Designing a minibinder against a Streptomyces family I36 peptidase inhibitor

Our target was a Streptomyces protein of peptidase inhibitor family I36, or possibly one domain of it. The site lay mainly along two stretches of loop and strand, where aromatic side chains were mixed with serines, glycines and accessible backbone.

The target sequence: MLAAVVGLTTVGSPALAADGTSDTHCVTVIDGVKAGEKVSGVRSHTCFTGAGAAAQAKSAAPSAAAATELMIWSEHSSWGGVYDRIYGYDGNCDATGYAFNPSTWWSNNLSSFQVLSGCNKSYLSGPRGNGSFTGNVSYVGNTLNDAVTYIKVWNG

The starting binder, 66 residues long: QDTSADDPRFTGEAAELRRQLLALERRIREARGESPGEQQNFDQDPSDPDQRTYRAIRDRFFALLR

At the outset, the binder's N-terminal loop and two helices met the target mainly between Glu75 and Tyr83, while the loop joining those helices ran alongside the target from Phe133 to Asn142. Each candidate carried substitutions in the best binder so far, which I'll call the parent. All structures, and all gains, losses and ties in binding, were computed rather than measured.

Candidate 1. Predicted binding after changing Leu22 to Phe was worse than the parent's. This leucine, in the first helix, had only grazed target Ser78. A rigid ring may have been too bulky there, but the variant could not be placed reliably on the target, so the cause stayed uncertain.

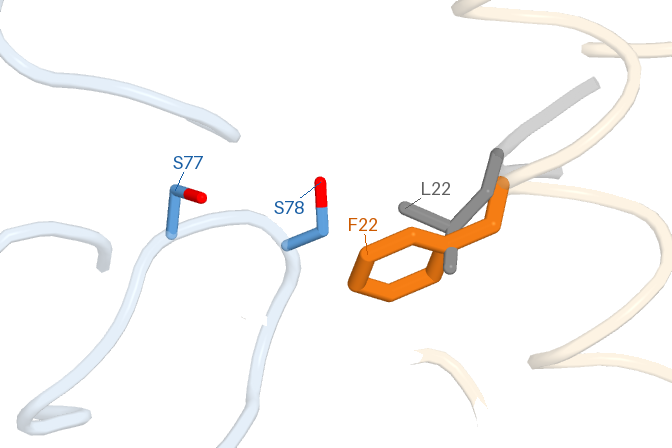
Binder Leu22 to Phe beside target Ser77 and Ser78, with the old side chain gray, the new one orange and the target's residues blue. The close-ups each come from a single predicted structure, whose polar contacts are dashed; the description keeps to bonds found in a majority of the models.

Candidate 2. Binding was evaluated for Thr3 to Asp, which neither helped nor hurt in the prediction. In the N-terminal loop, threonine had brushed target His76, and aspartate brushed target Ser77 instead. One marginal contact apparently replaced another, and the parent was kept.

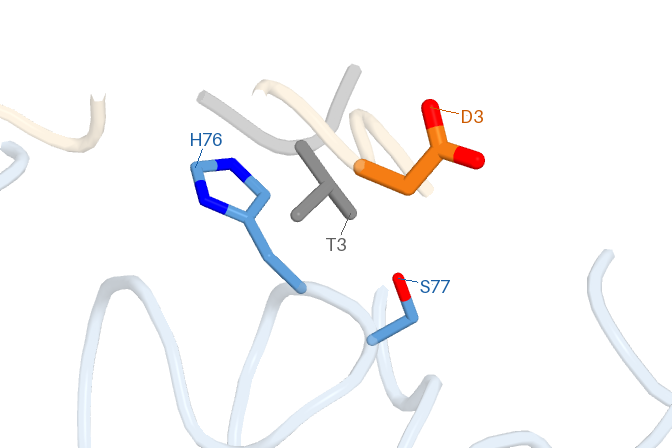
Binder Thr3 to Asp near target His76 and Ser77.

Candidate 3. Changing Gln40 to Leu was expected to weaken binding. In the connecting loop, this glutamine had hydrogen-bonded backbone to backbone with target Ser138 and Tyr139, and rested against that tyrosine. Leucine offered the same backbone groups, yet no dependable complex emerged, suggesting that the polar side chain helped seat the loop.

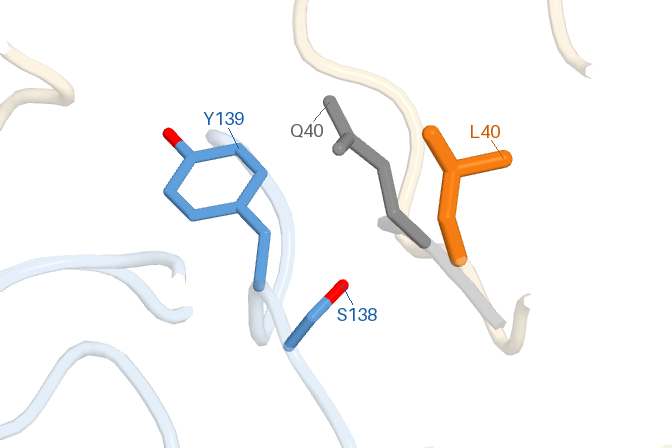
Binder Gln40 to Leu with target Ser138 and Tyr139.

Candidate 4. Next came Phe10 to Trp, and the result was modelled as a looser binder than the parent. The phenylalanine, in the N-terminal loop, had lain against target Gly80. Glycine lets a ring approach the backbone closely, and the larger indole may not have fitted, although its position remained unresolved.

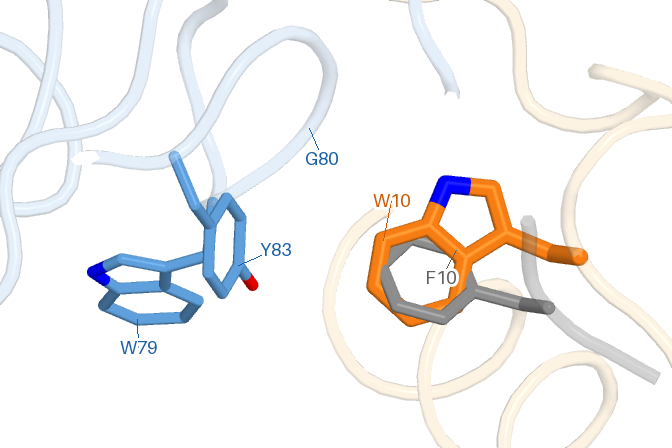
Binder Phe10 to Trp, overlaid on the parent's pose, with target Trp79, Gly80 and Tyr83.

Candidate 5. With Glu38 to Asp and Gln44 to Thr, the computed interaction was essentially unaffected. Both sat in the connecting loop. Either acid at position 38 just skimmed target Tyr139 and Gly141. Threonine lost the glutamine's hydrogen bond to the backbone of target Thr134, so that bond seemed dispensable here. The parent stayed.

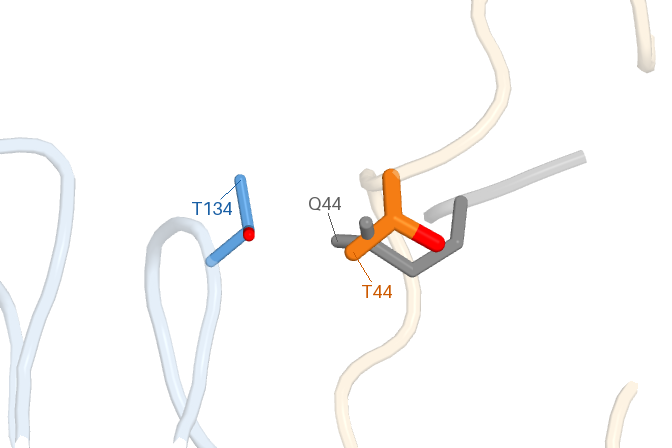
Binder Gln44 to Thr beside target Thr134.

Candidate 6. After Asp7 to His, Phe42 to Ile and Leu65 to Val, predicted binding was far worse than the parent's. In the binder's loops, Asp7 had hydrogen-bonded to the backbone of target Gly81, and Phe42 had leaned on target Ser138. Leu65, in the second helix, had met target Tyr83. With separate patches disturbed together and no trustworthy placement, no single substitution could be blamed.

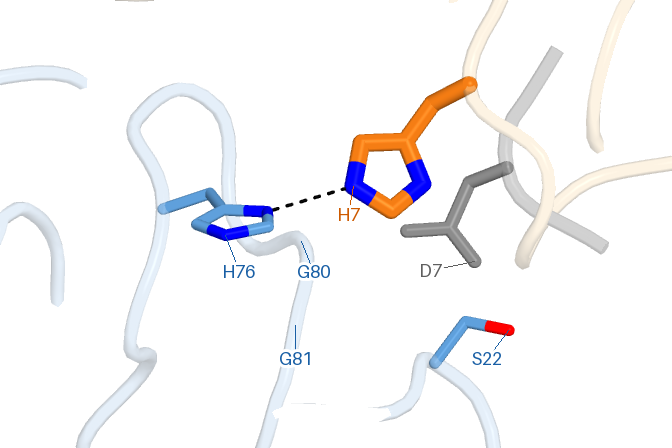
Binder Asp7 to His among target Ser22, His76, Gly80 and Gly81.

Candidate 7. Binding was computed for Gln39 to Phe with Gln40 to Asn, which hurt it greatly. In the connecting loop, Gln39 had rested on target Phe133, while Gln40 paired with target Ser138 and Tyr139. Added bulk beside a shortened amide may have upset that pairing, but the modelled complex was too uncertain to tell.

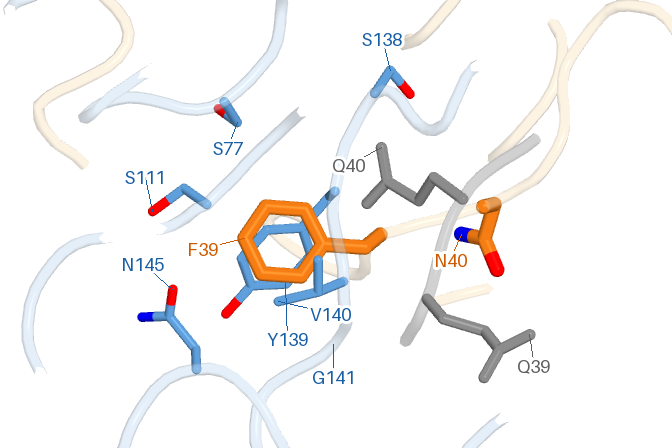
Binder Gln39 to Phe and Gln40 to Asn, overlaid on the parent's pose, near target Ser138, Tyr139, Val140 and Gly141.

Candidate 8. The prediction for Arg9 to Gln was that it strengthened binding. This arginine, in the N-terminal loop, had hydrogen-bonded to the backbone of target Gly81 and pressed against target Gly81 and Tyr83. Glutamine kept the bond without the packing, so a smaller, neutral donor seemed to suit the spot better. This candidate became the parent.

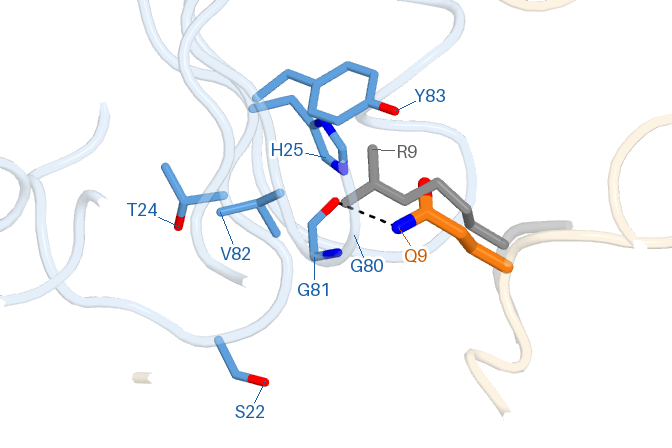
Binder Arg9 to Gln with target His25, Gly81, Tyr83 and their neighbours.

Candidate 9. Here the substitutions were Gln9 to Leu, Phe10 to Tyr and Arg58 to Ser, and the resulting binder was predicted to be looser than the parent. Leucine exchanged the bond to target Gly81 for contact with target His25 and Tyr83. The new tyrosine lay against target Trp79 and Tyr83 and hydrogen-bonded to both, while serine, in the second helix, gave up arginine's packing on target Trp79. The losses may have outweighed the gains, though none was tested alone.

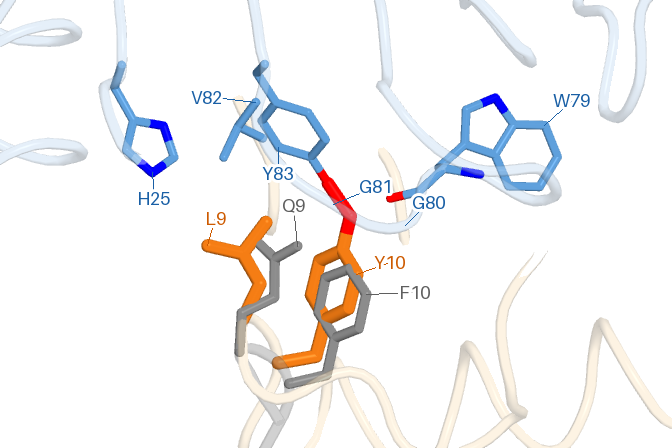
Binder Gln9 to Leu and Phe10 to Tyr near target His25, Trp79, Gly81 and Tyr83.

Candidate 10. With Gly37 to Ser, Glu38 to Tyr and Arg66 to Lys, the modelled interaction suffered. In the connecting loop, serine preserved the backbone pairing with target Asn142 and added packing there, while tyrosine remained peripheral. The terminal lysine kept a backbone hydrogen bond to target Lys58. These contacts explained little, though the loss of a bond from binder Leu65's backbone to target Arg85 may have contributed.

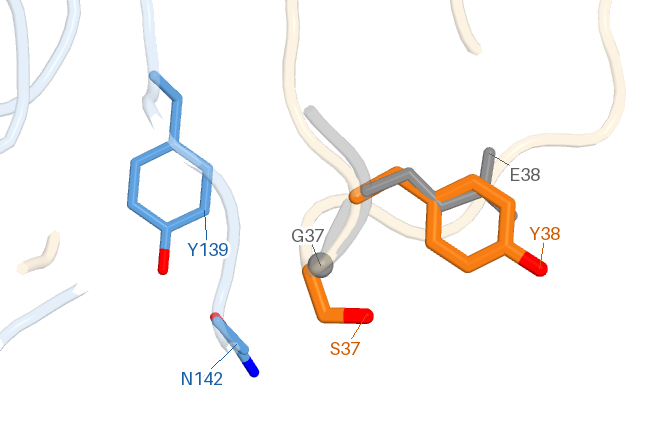
Binder Gly37 to Ser and Glu38 to Tyr beside target Tyr139 and Asn142.

Candidate 11. After Gln1 to Ser, Leu22 to Lys and Glu38 to Asp, predicted binding was better than the parent's. The first residue's backbone traded a hydrogen bond to target His76 for bonds to target Glu75, Asn109, Ser111 and Asp146, perhaps because a small side chain let the terminus tuck in. Lysine settled against target Ser78, aspartate stayed marginal, and binder Asn41 gained a bond to the backbone of target Thr134. The credit could not be divided, and all three substitutions were carried forward.

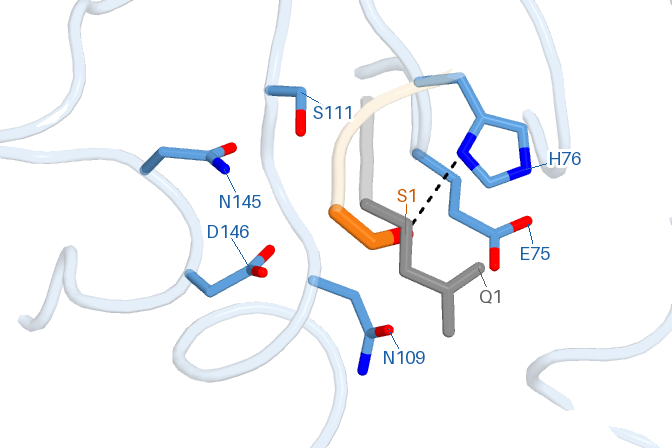
Binder Gln1 to Ser among target Glu75, His76, Asn109, Ser111 and Asp146.

Candidate 12. Binding was evaluated for Gln39 to Ala with Phe42 to Leu, which helped in the prediction. Alanine retained the contact with target Phe133 and added target Val140. Position 42 went from grazing target Ser138 to having no lasting contact. Between them, binder Gln40 gained packing and a hydrogen bond with target Ser138, and binder Asn41 came to rest on target Phe133. Smaller flanking residues plausibly let the loop sit closer, and the pair passed into the new parent.

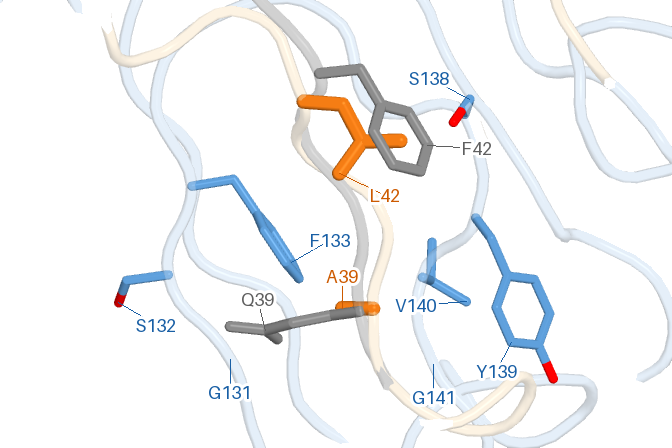
Binder Gln39 to Ala and Phe42 to Leu with target Phe133, Ser138, Tyr139 and Val140.

Candidate 13. Together, Ser1 to Met and Phe62 to Leu were expected to weaken binding. Methionine lost the terminal bonds to target Glu75, Asn109 and Ser111, and binder Asp2 lost its bond to target His76. In the second helix, leucine still met target Trp79, Gln114 and Asn136, as phenylalanine had. The released terminus therefore seemed the likelier cause, and new contacts from binder Leu21 and Leu65 did not make up the difference.

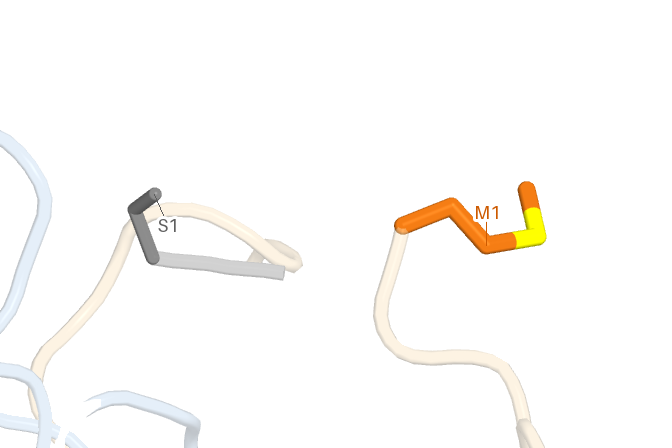
Binder Ser1 to Met, with the parent overlaid on the candidate's pose and no target residue near enough to draw.

Candidate 14. The combination of Ser1 to Tyr, Lys22 to Thr and Arg66 to Trp gave a far looser predicted binder than the parent. Tyrosine replaced the terminal hydrogen bonds with packing on target Tyr139 and Asn145, and threonine scarcely reached target Ser78. Tryptophan added contacts, including target His25, Ile72 and Tyr83, but binder Asp7, Gln9 and Tyr54 lost their bonds to target Gly81, His25 and Ser138, respectively. Large rings at the ends may have displaced more useful polar contacts.

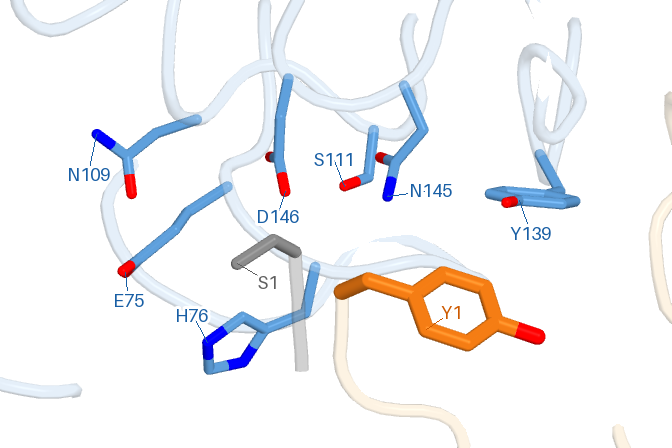
Binder Ser1 to Tyr near target Glu75, Asn109, Ser111, Tyr139 and Asn145.

Candidate 15. The computed interaction between the target and the Leu21 to Glu variant suffered badly. Leucine, in the first helix, had hardly touched target Trp79, whereas glutamate lay against it and formed a hydrogen bond. However, binder Asn41 came off target Phe133, and binder Tyr54 lost its bond to target Ser138. Burying a charge is costly, and a carboxylate in these aromatic surroundings may have unsettled the wider interface.

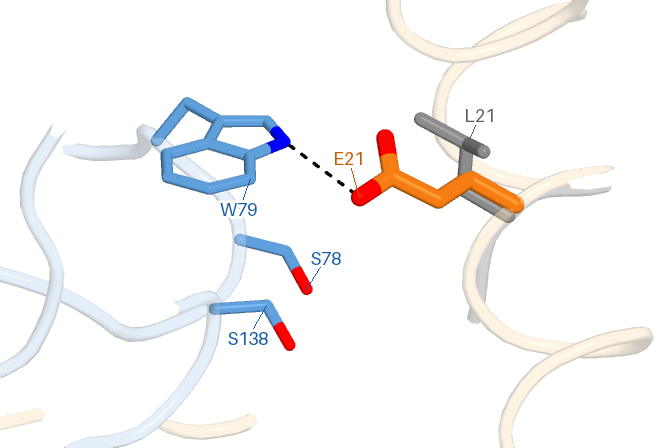
Binder Leu21 to Glu with target Ser78, Trp79 and Ser138.

Candidate 16. After Asp2 to Ser and Asn41 to His, modelled binding was far worse than the parent's. Near the N-terminus, serine kept the contacts with target His76 and added a backbone bond to target Ser77. In the connecting loop, histidine still rested on target Phe133 and Val137 but lost asparagine's bonds to the backbone of target Thr134 and Asn136. That pointed to the amide's geometry as important, without isolating it.

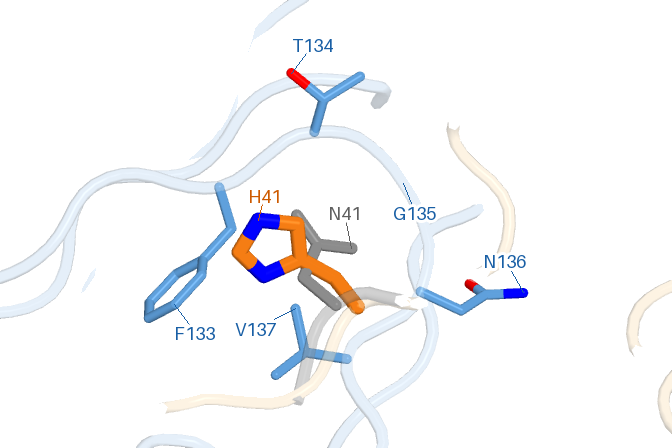
Binder Asn41 to His alongside target Phe133 through Val137.

Candidate 17. Binding was computed for Phe61 to Arg, which hurt it severely. The phenylalanine, in the second helix, had lain against target Trp79. With arginine, the binder docked differently, and the new side chain hydrogen-bonded to target Asn108 and the backbone of target Asp146. Nonpolar contact with the tryptophan had probably helped hold the original arrangement.

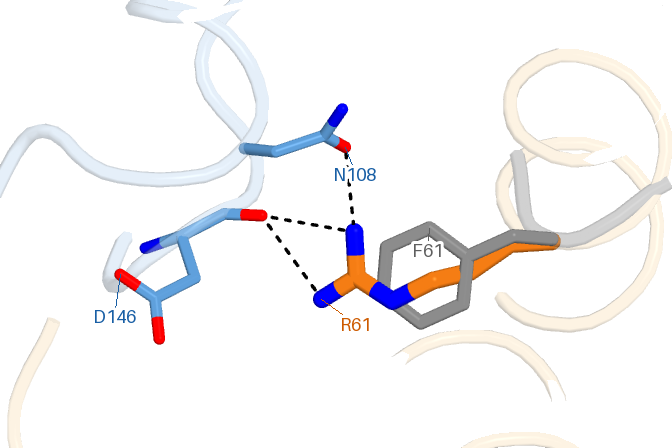
Binder Phe61 to Arg near target Asn108 and Asp146, with the parent overlaid on the candidate's pose.

Candidate 18. The expectation for Pro36 to Leu with Gln44 to Val was weaker binding. In the connecting loop, position 36 only skimmed target Tyr139 either way. Valine lost the bond to target Thr134, but threonine had earlier done so without evident cost. Losing proline's rigidity may have mattered more, as may the vanished bond between binder Tyr54 and target Ser138.

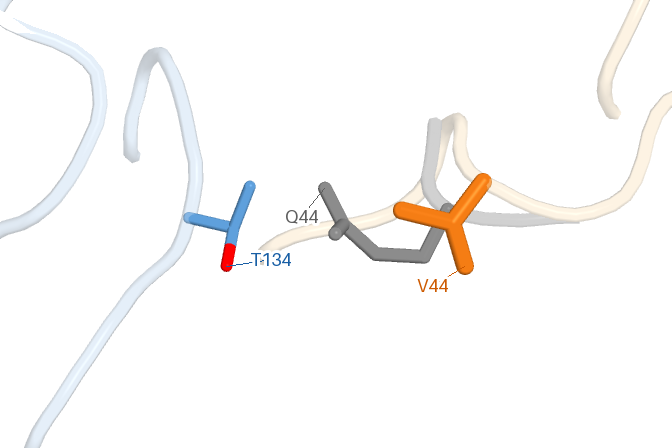
Binder Gln44 to Val beside target Thr134.

The best design overall was candidate 12, which carried Gln1 to Ser, Arg9 to Gln, Leu22 to Lys, Glu38 to Asp, Gln39 to Ala and Phe42 to Leu. It was predicted to bind far better than the starting binder, and its interface was modelled with confidence.

Its sequence: SDTSADDPQFTGEAAELRRQLKALERRIREARGESPGDAQNLDQDPSDPDQRTYRAIRDRFFALLR

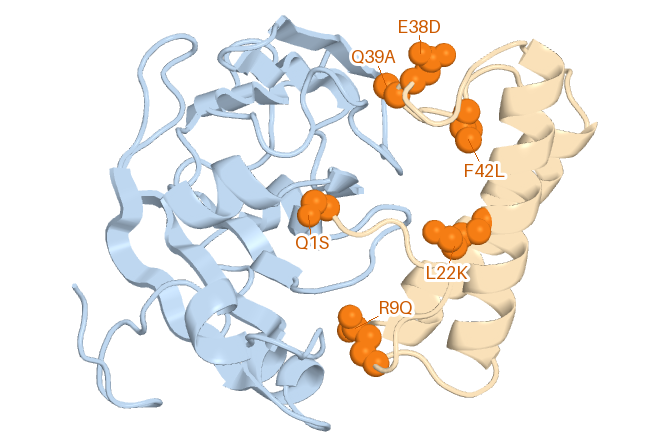
The whole final complex, with the target pale blue, the binder pale orange and side chains that differ from the start as orange spheres.

So what did this target want from a binder? The predictions favored compact residues that left room for hydrogen bonds to its backbone. At the binder's N-terminal end, that meant a small Ser1 beside target Glu75, Asn109 and Ser111, and a neutral donor, Gln9, at target Gly81. In the connecting loop, it meant the amides Gln40 and Asn41 along target Phe133 to Tyr139, flanked by Ala39 and Leu42, whose benefit appeared as a pair.

The predictions also favored nonpolar packing around target Trp79, most clearly from binder Phe61, accompanied by Arg58 and Phe62. They disfavored arginine at binder position 61, an acid at 21, leucine at 40, and added aromatic bulk at 10 or 22. Large residues at binder position 1 also fared poorly, though only tested in combinations. Above all, new contacts tended not to improve predicted binding when they came at the expense of the existing hydrogen bonds and the packing on target Trp79.